# Binder replacements against a SWIM-type domain-containing protein

The target is a SWIM-type domain-containing protein from Pentapetalae.

Target sequence: MESLPSSSSNHHNHHHHRYRRLTPTQPLADRIFRALSHHLLLLHRRDTTFYVLGATCNVYTVTISTTPSCSCPDRTTPCKHILFVLIRVLGVSIDDTCLYRRRLRPRHLQRLLNLPISTEVLATSEVREMFHQLFSQQPKRSSPVIIKVSL

Starting minibinder: QKSLAEKYKERFEKRFKLLQKLFNLLKKNGASKKQLKKKQKEMKQFFKNYPKEYKQIKKFEKRLQ

Computed backbone of the complex, before any changes:
Amino acid sequence: MESLPSSSSNHHNHHHHRYRRLTPTQPLADRIFRALSHHLLLLHRRDTTFYVLGATCNVYTVTISTTPSCSCPDRTTPCKHILFVLIRVLGVSIDDTCLYRRRLRPRHLQRLLNLPISTEVLATSEVREMFHQLFSQQPKRSSPVIIKVSL
Amino acid sequence: QKSLAEKYKERFEKRFKLLQKLFNLLKKNGASKKQLKKKQKEMKQFFKNYPKEYKQIKKFEKRLQ
């Protein structure tokens, strides 16, 4: 069983690994592109939870566990906010296969979470201080998405 | 301490390098010419947006003070 591009072909046969199993699908590539090109900033990290400021000043909560999750309305996983944290905050290479999976292996997760985060994506100290004030003063909040940094 | 303009420039350059790496990964691994042209167009737009994005960030930062 081989094949070059023929795993879905009408030919009997051959089993070769397809080139695109090593490449993100187009929808994933689009989400990676948005994670890199959109203006996203890190507000705060608490353990495995990352608070991400979006361009519309909404705050999204990203949890990096074996099943990464995000509070954004986009139910596609990984969403751009998860990809932002993995790639720009935690330094995961864009060719790392963990970006293509819905689940992270526990050993890989442990290694990623113990690395120093990139400081270039941090919001300014003034924005982070405002976030901490708003976050600590919002006890009735059921969803972090409702936190909006005031302009 | 770095100015807002210098911090923004460094962020922009790192984002661009990562976008180039994504493009090269797609090209090396057989993305169609149509897909590659779409990404090239999006990368050109990313460059064209740089002055506008910087102005918006300055306005945002000013309002927080």

All structures and binding outcomes here are computed predictions, and none comes from an experiment.

## R11V

R11V, in the binder's first helix, is flagged for lower predicted affinity. Neither the starting design nor this variant docks reliably in the model, so contacts cannot explain the decline. The starting design remains the template, the best design so far and the base for the next replacement.

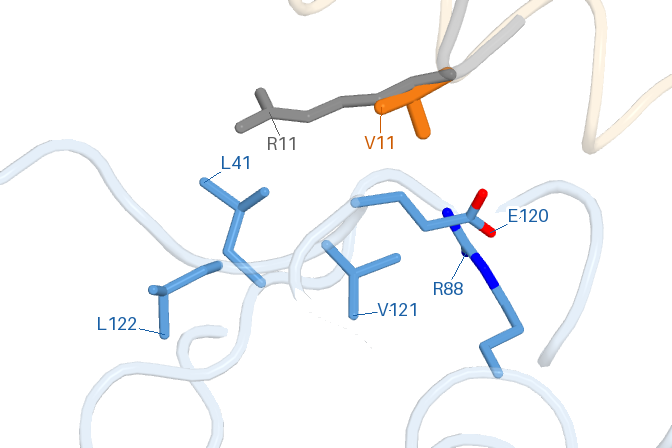
R11V near target R88, E120, V121 and L122, with the old side chain gray, the new one orange and target residues blue. Here and below, any dashes link polar atoms that lie close in one sampled model; the text goes by what most predictions agree on, which may be fewer bonds.

## M43W

The predicted verdict on M43W, in the second helix, is an impaired binder. A rigid, bulky ring replaces a flexible chain, but placement stays too uncertain to identify a cause. M43 is kept.

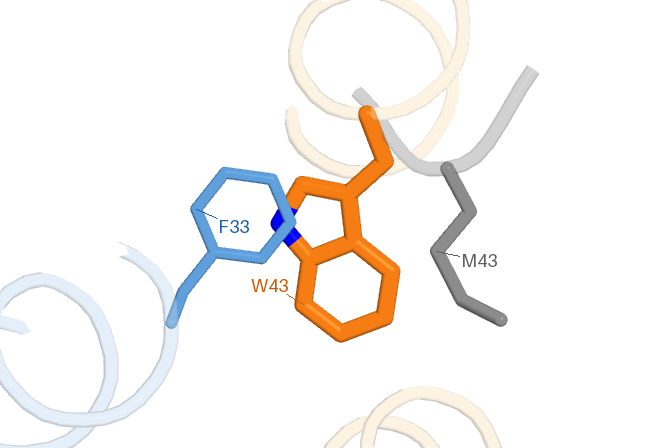
M43W with target F33.

## L26P

In silico, affinity declines with L26P. The variant has no dependable pose either, although proline lacks a backbone NH and may disrupt the binder's first helix. The template keeps leucine.

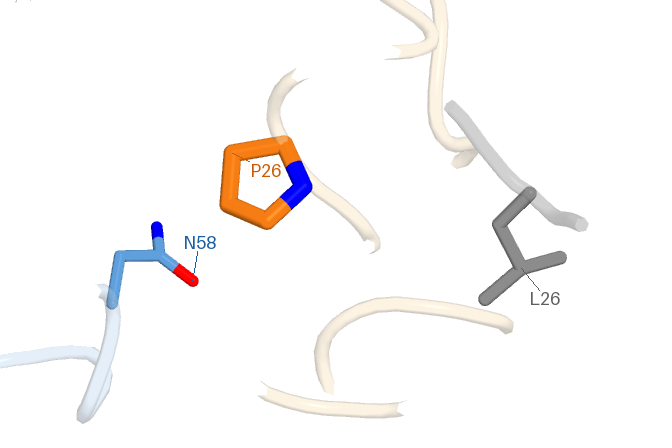
L26P with target N58, the old binder overlaid on the new pose.

## K21E and N29I

For this binder, K21E with N29I is predicted to be about neutral. Contacts can now be seen from the first helix: binder E21 grazes target I94, and binder I29 rests against target T23 and P24. They bring no clear advantage, and neither replacement is adopted.

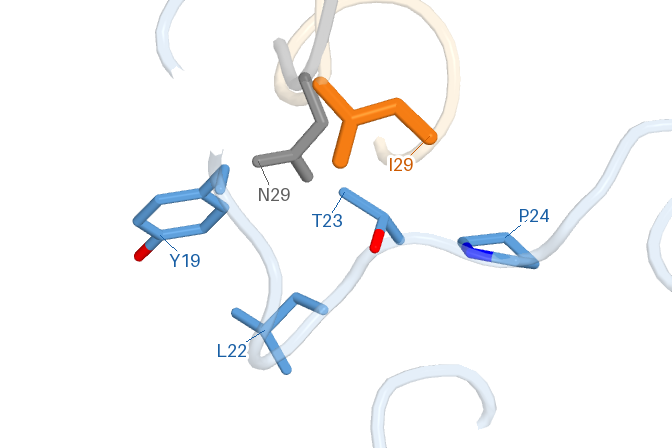
N29I with target Y19, L22, T23 and P24.

## F46L and R63A

Introduced together, F46L and R63A impair predicted binding. Both shrink side chains on the second helix, but without a trustworthy pose the loss cannot be traced to either. The template is unchanged.

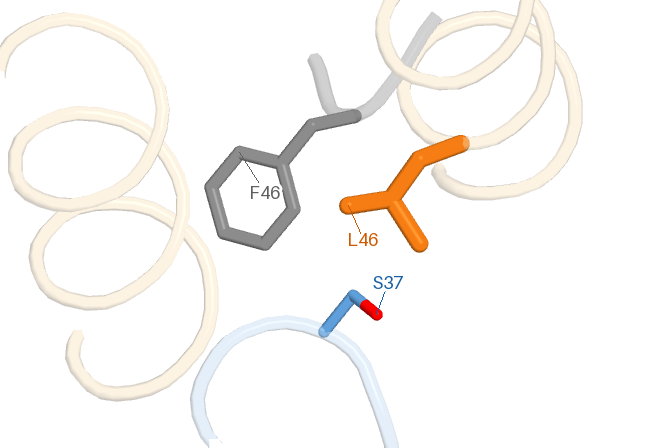
F46L with target S37.

## Q35Y

With Q35Y, predicted affinity improves greatly. Where the glutamine design had no settled placement, binder Y35 on the second helix lies against target Q26 and hydrogen-bonds to its backbone and to target D30. A rigid ring tipped with a hydroxyl offers both packing and polar bonding, which plausibly anchors the binder on this target helix. This variant becomes the template.

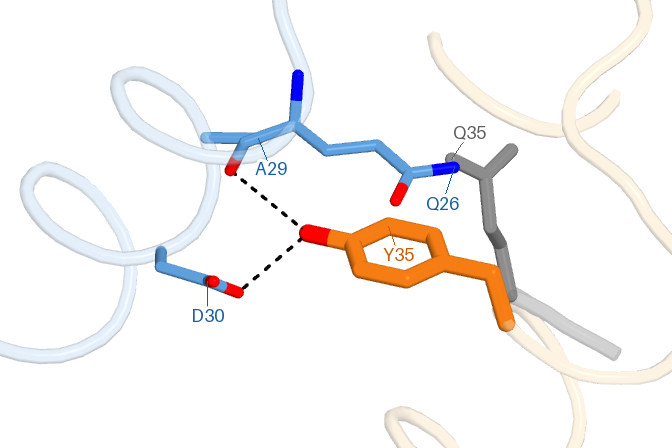
Q35Y with target Q26, A29 and D30.

## Y35N

Y35N is flagged for a steep fall in predicted affinity. The tyrosine's contacts with target Q26 and D30 disappear along with the reliable pose. Neither asparagine nor glutamine secures the binder here, suggesting that polarity is insufficient without the ring's surface and reach. Y35 stays.

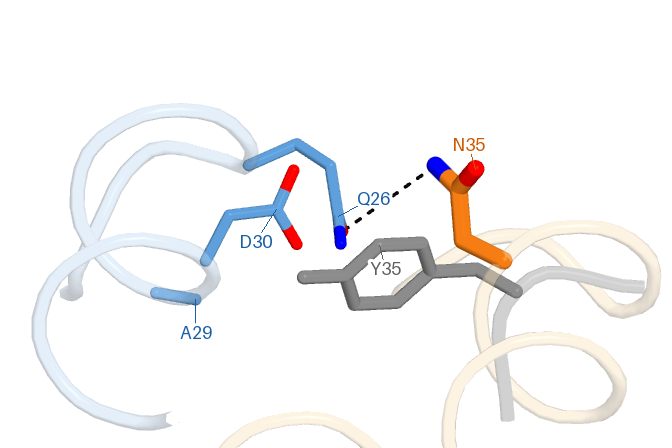
Y35N with target Q26, A29 and D30.

## M43T

The computed verdict on M43T is a severely impaired binder. Binder M43 nestles against target F33, whereas threonine only brushes it. Binder Y35 also loses its backbone hydrogen bond to target Q26, and binder R11 comes near the likewise positive target R88. Since tryptophan also fared poorly, albeit in an undocked design, methionine's flexible nonpolar reach may be what suits this spot. It is retained.

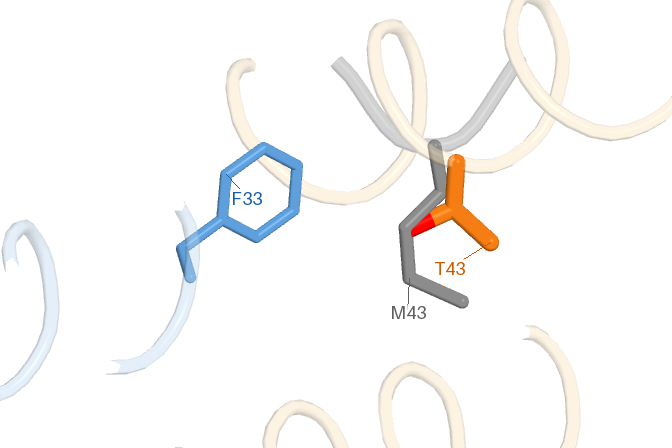
M43T with target F33.

## L18M

In silico, L18M lowers affinity relative to the template. Leucine on the first helix bridges target L36 and I94, but methionine keeps only L36. Farther off, binder E53 and I57 leave target H39, and binder E61 leaves target T124. Leucine's branched shape appears to seat the binder better, and it stays.

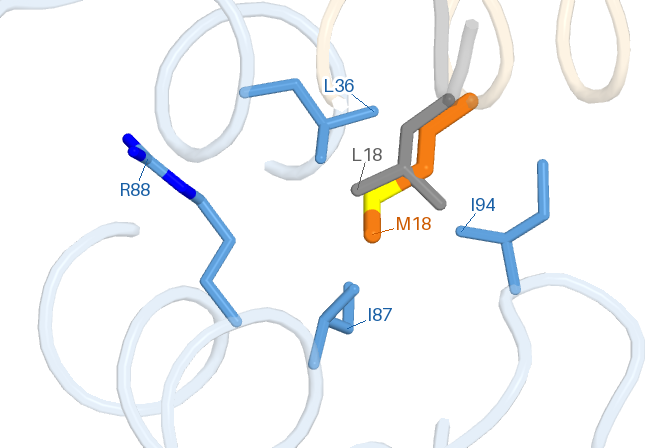
L18M with target L36, I87, R88 and I94.

## R15L

R15L is predicted to hinder binding severely. Binder R15 hydrogen-bonds to the backbone of target L36 and S37 and lies along target R88, despite their shared charge. Leucine cannot donate those bonds, a likely reason the variant has no reliable pose. The template keeps R15.

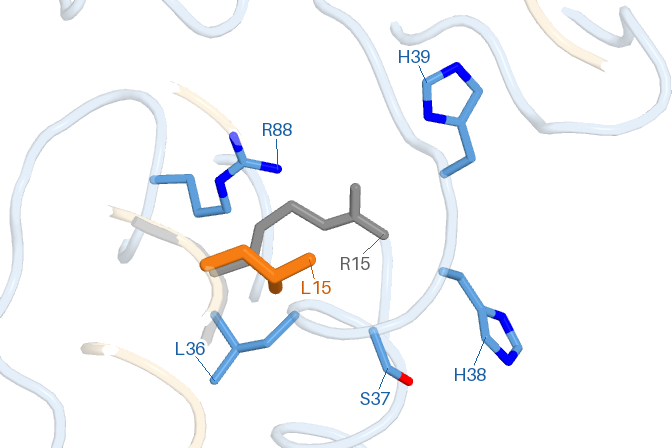
R15L with target L36, S37, H38, H39 and R88, the variant overlaid on the earlier design's pose.

## E10I

When introduced into the first helix, E10I has little effect on predicted binding. Neither side chain makes lasting contact with the target, so added hydrophobicity seems to have nothing to engage. E10 remains.

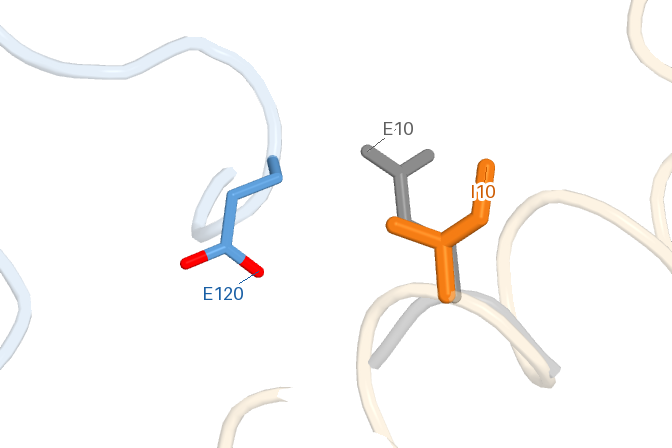
E10I with target E120.

## L25F and K39I

With L25F and K39I, predicted affinity improves. On the first helix, binder L25 met only target D95, while the broader phenylalanine also reaches target P24, I94 and Y100. On the second, binder I39 gives up the lysine's salt bridge to target D30 but stays against target F33.

Elsewhere, binder L22 gains target L36, and binder Y35 adds packing with target A29 and a backbone hydrogen bond to D30. Binder K21, I57 and E61 lose contact with target S93, H39 and T124, respectively. Greater nonpolar coverage may outweigh these losses, though neither replacement can be credited alone. Both enter the template.

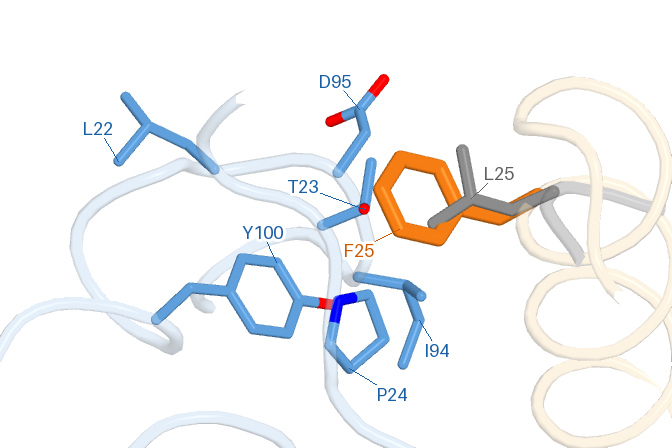
L25F with target L22, T23, P24, I94, D95 and Y100.

## F60L and L64H

F60L with L64H, near the end of the second helix, registers as roughly level in predicted affinity. Binder position 60 trades target V149 and S150 for L151, and position 64 loses its faint touch on target E126. Binder E53 also loses a hydrogen bond to target H39. This end seems able to rearrange at little net cost, and the pair is not carried forward.

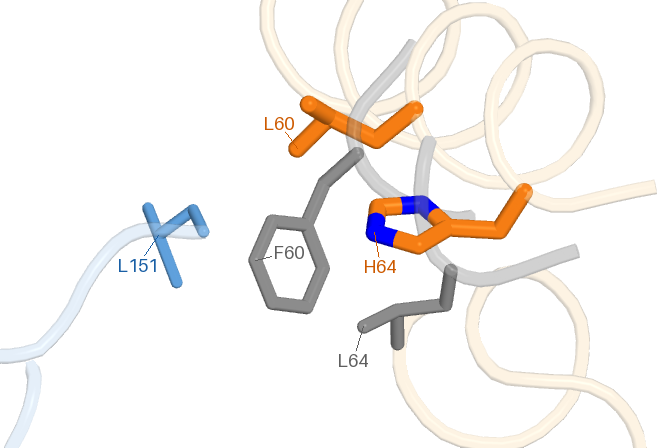
F60L and L64H with target L151, the old binder overlaid on the new pose.

## L19A

The predicted verdict on L19A is a much weaker binder. Leucine on the first helix spans target F33 and L36, while alanine reaches only F33. Binder F25 also parts from target I94, and binder I39 from F33. The short side chain probably underfills the hydrophobic center and loosens its surroundings. L19 is kept.

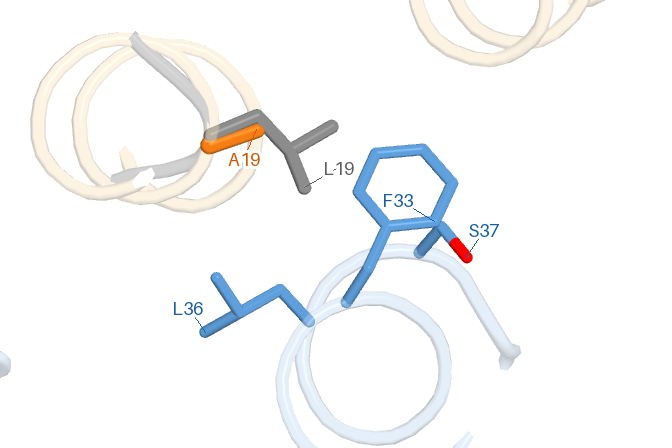
L19A with target F33, L36 and S37.

## L64A

In silico, L64A improves affinity over the template. Leucine only skimmed target E126, whereas alanine sits against target V127. Binder L18, I57 and F60 gain contacts with target R88, H39 and L53, respectively, while binder K14, R15 and F25 lose their packing with target E120, R88 and I94. A small side chain may let the helix end settle more snugly than leucine or histidine allows. This variant becomes the template.

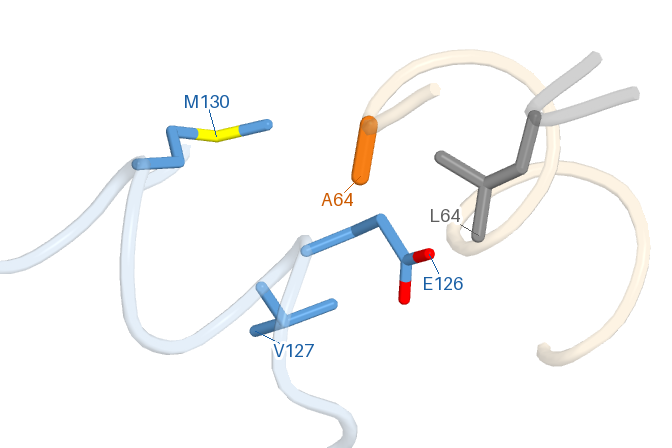
L64A with target E126, V127 and M130, the old binder overlaid on the new pose.

## L18D and N49R

For this binder, L18D with N49R is predicted to hinder binding greatly. Binder L18 touches target L36, R88 and I94, but aspartate retains only L36. Binder R49 hydrogen-bonds to the backbone of target S37, where asparagine had no steady partner.

Binder K21 gains a salt bridge to target D95 and binder R15 regains target R88, but binder Y8, R11 and L19 lose contacts with target H39, L122 and S37. Placing a charge in a hydrophobic patch is the likelier culprit, consistent with the sensitivity to L18M, though the pairing leaves this unproven. Neither is adopted.

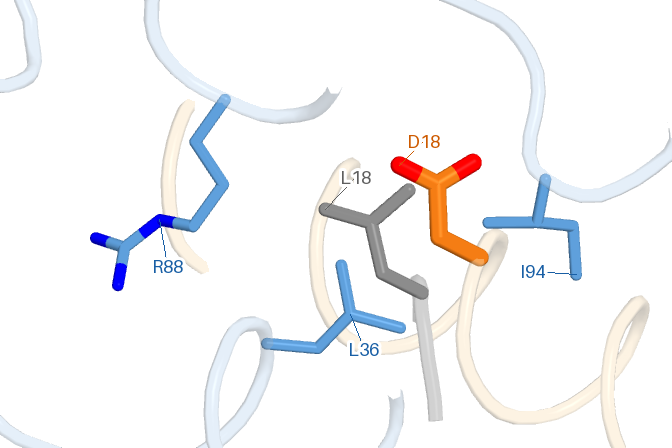
L18D with target L36, R88 and I94.

## N29Q

With N29Q, predicted affinity is about maintained. Both amides rest against target T23 from the end of the binder's first helix, so the extra length appears to add little. The template keeps N29.

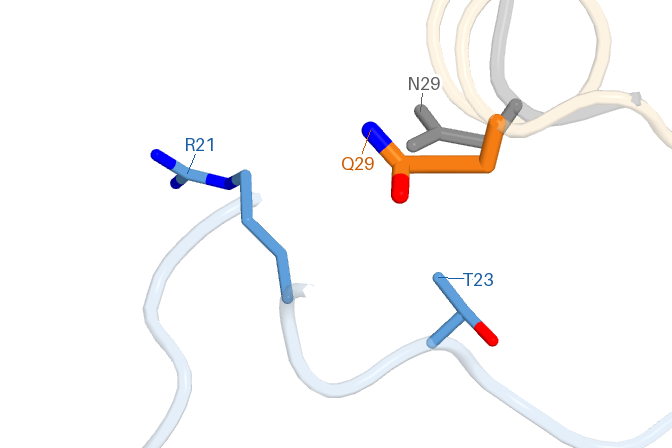
N29Q with target R21 and T23.

## The resulting design

The best design overall carries L25F, Q35Y, K39I and L64A. It has a confidently modelled interface and is predicted to bind far better than the start.

Final sequence: QKSLAEKYKERFEKRFKLLQKLFNFLKKNGASKKYLKKIQKEMKQFFKNYPKEYKQIKKFEKRAQ

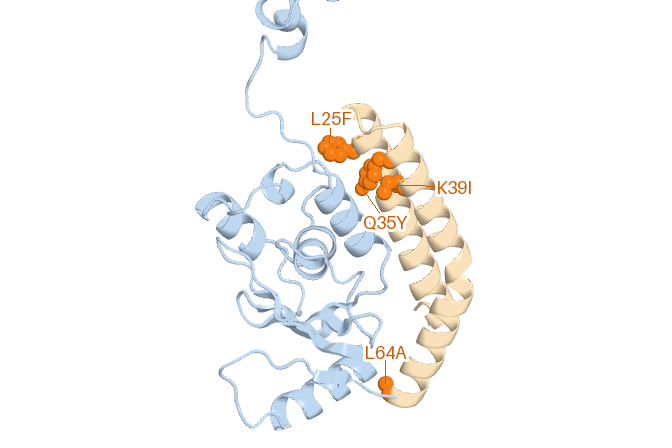
The whole final complex, with the target pale blue, the binder pale orange and side chains that differ from the start as orange spheres.

## What the predictions favor

The predictions favor a hydrophobic center over target F33, L36 and I94, with leucines at binder positions 18 and 19 and methionine at 43, joined by L22. Binder F25 and I39, favored as a pair, extend this surface toward target P24 and Y100 and over F33.

Polar anchors flank that center. Binder position 35 calls for tyrosine to pack and hydrogen-bond at target Q26 and D30, and position 15 for arginine to reach the backbone of target L36 and S37. At the far end, a small alanine at binder position 64 suits target V127, beside binder F60 against target L53, V149 and L151. Binder positions 10 and 29 tolerate the replacements tried without apparent gain.

The changes to avoid are shortening binder L19 or M43, reshaping or probably charging L18, substituting an amide for Y35, and removing the hydrogen-bond donors of R15. A new hydrogen bond or salt bridge at the edge is not expected to make up for a disturbed center.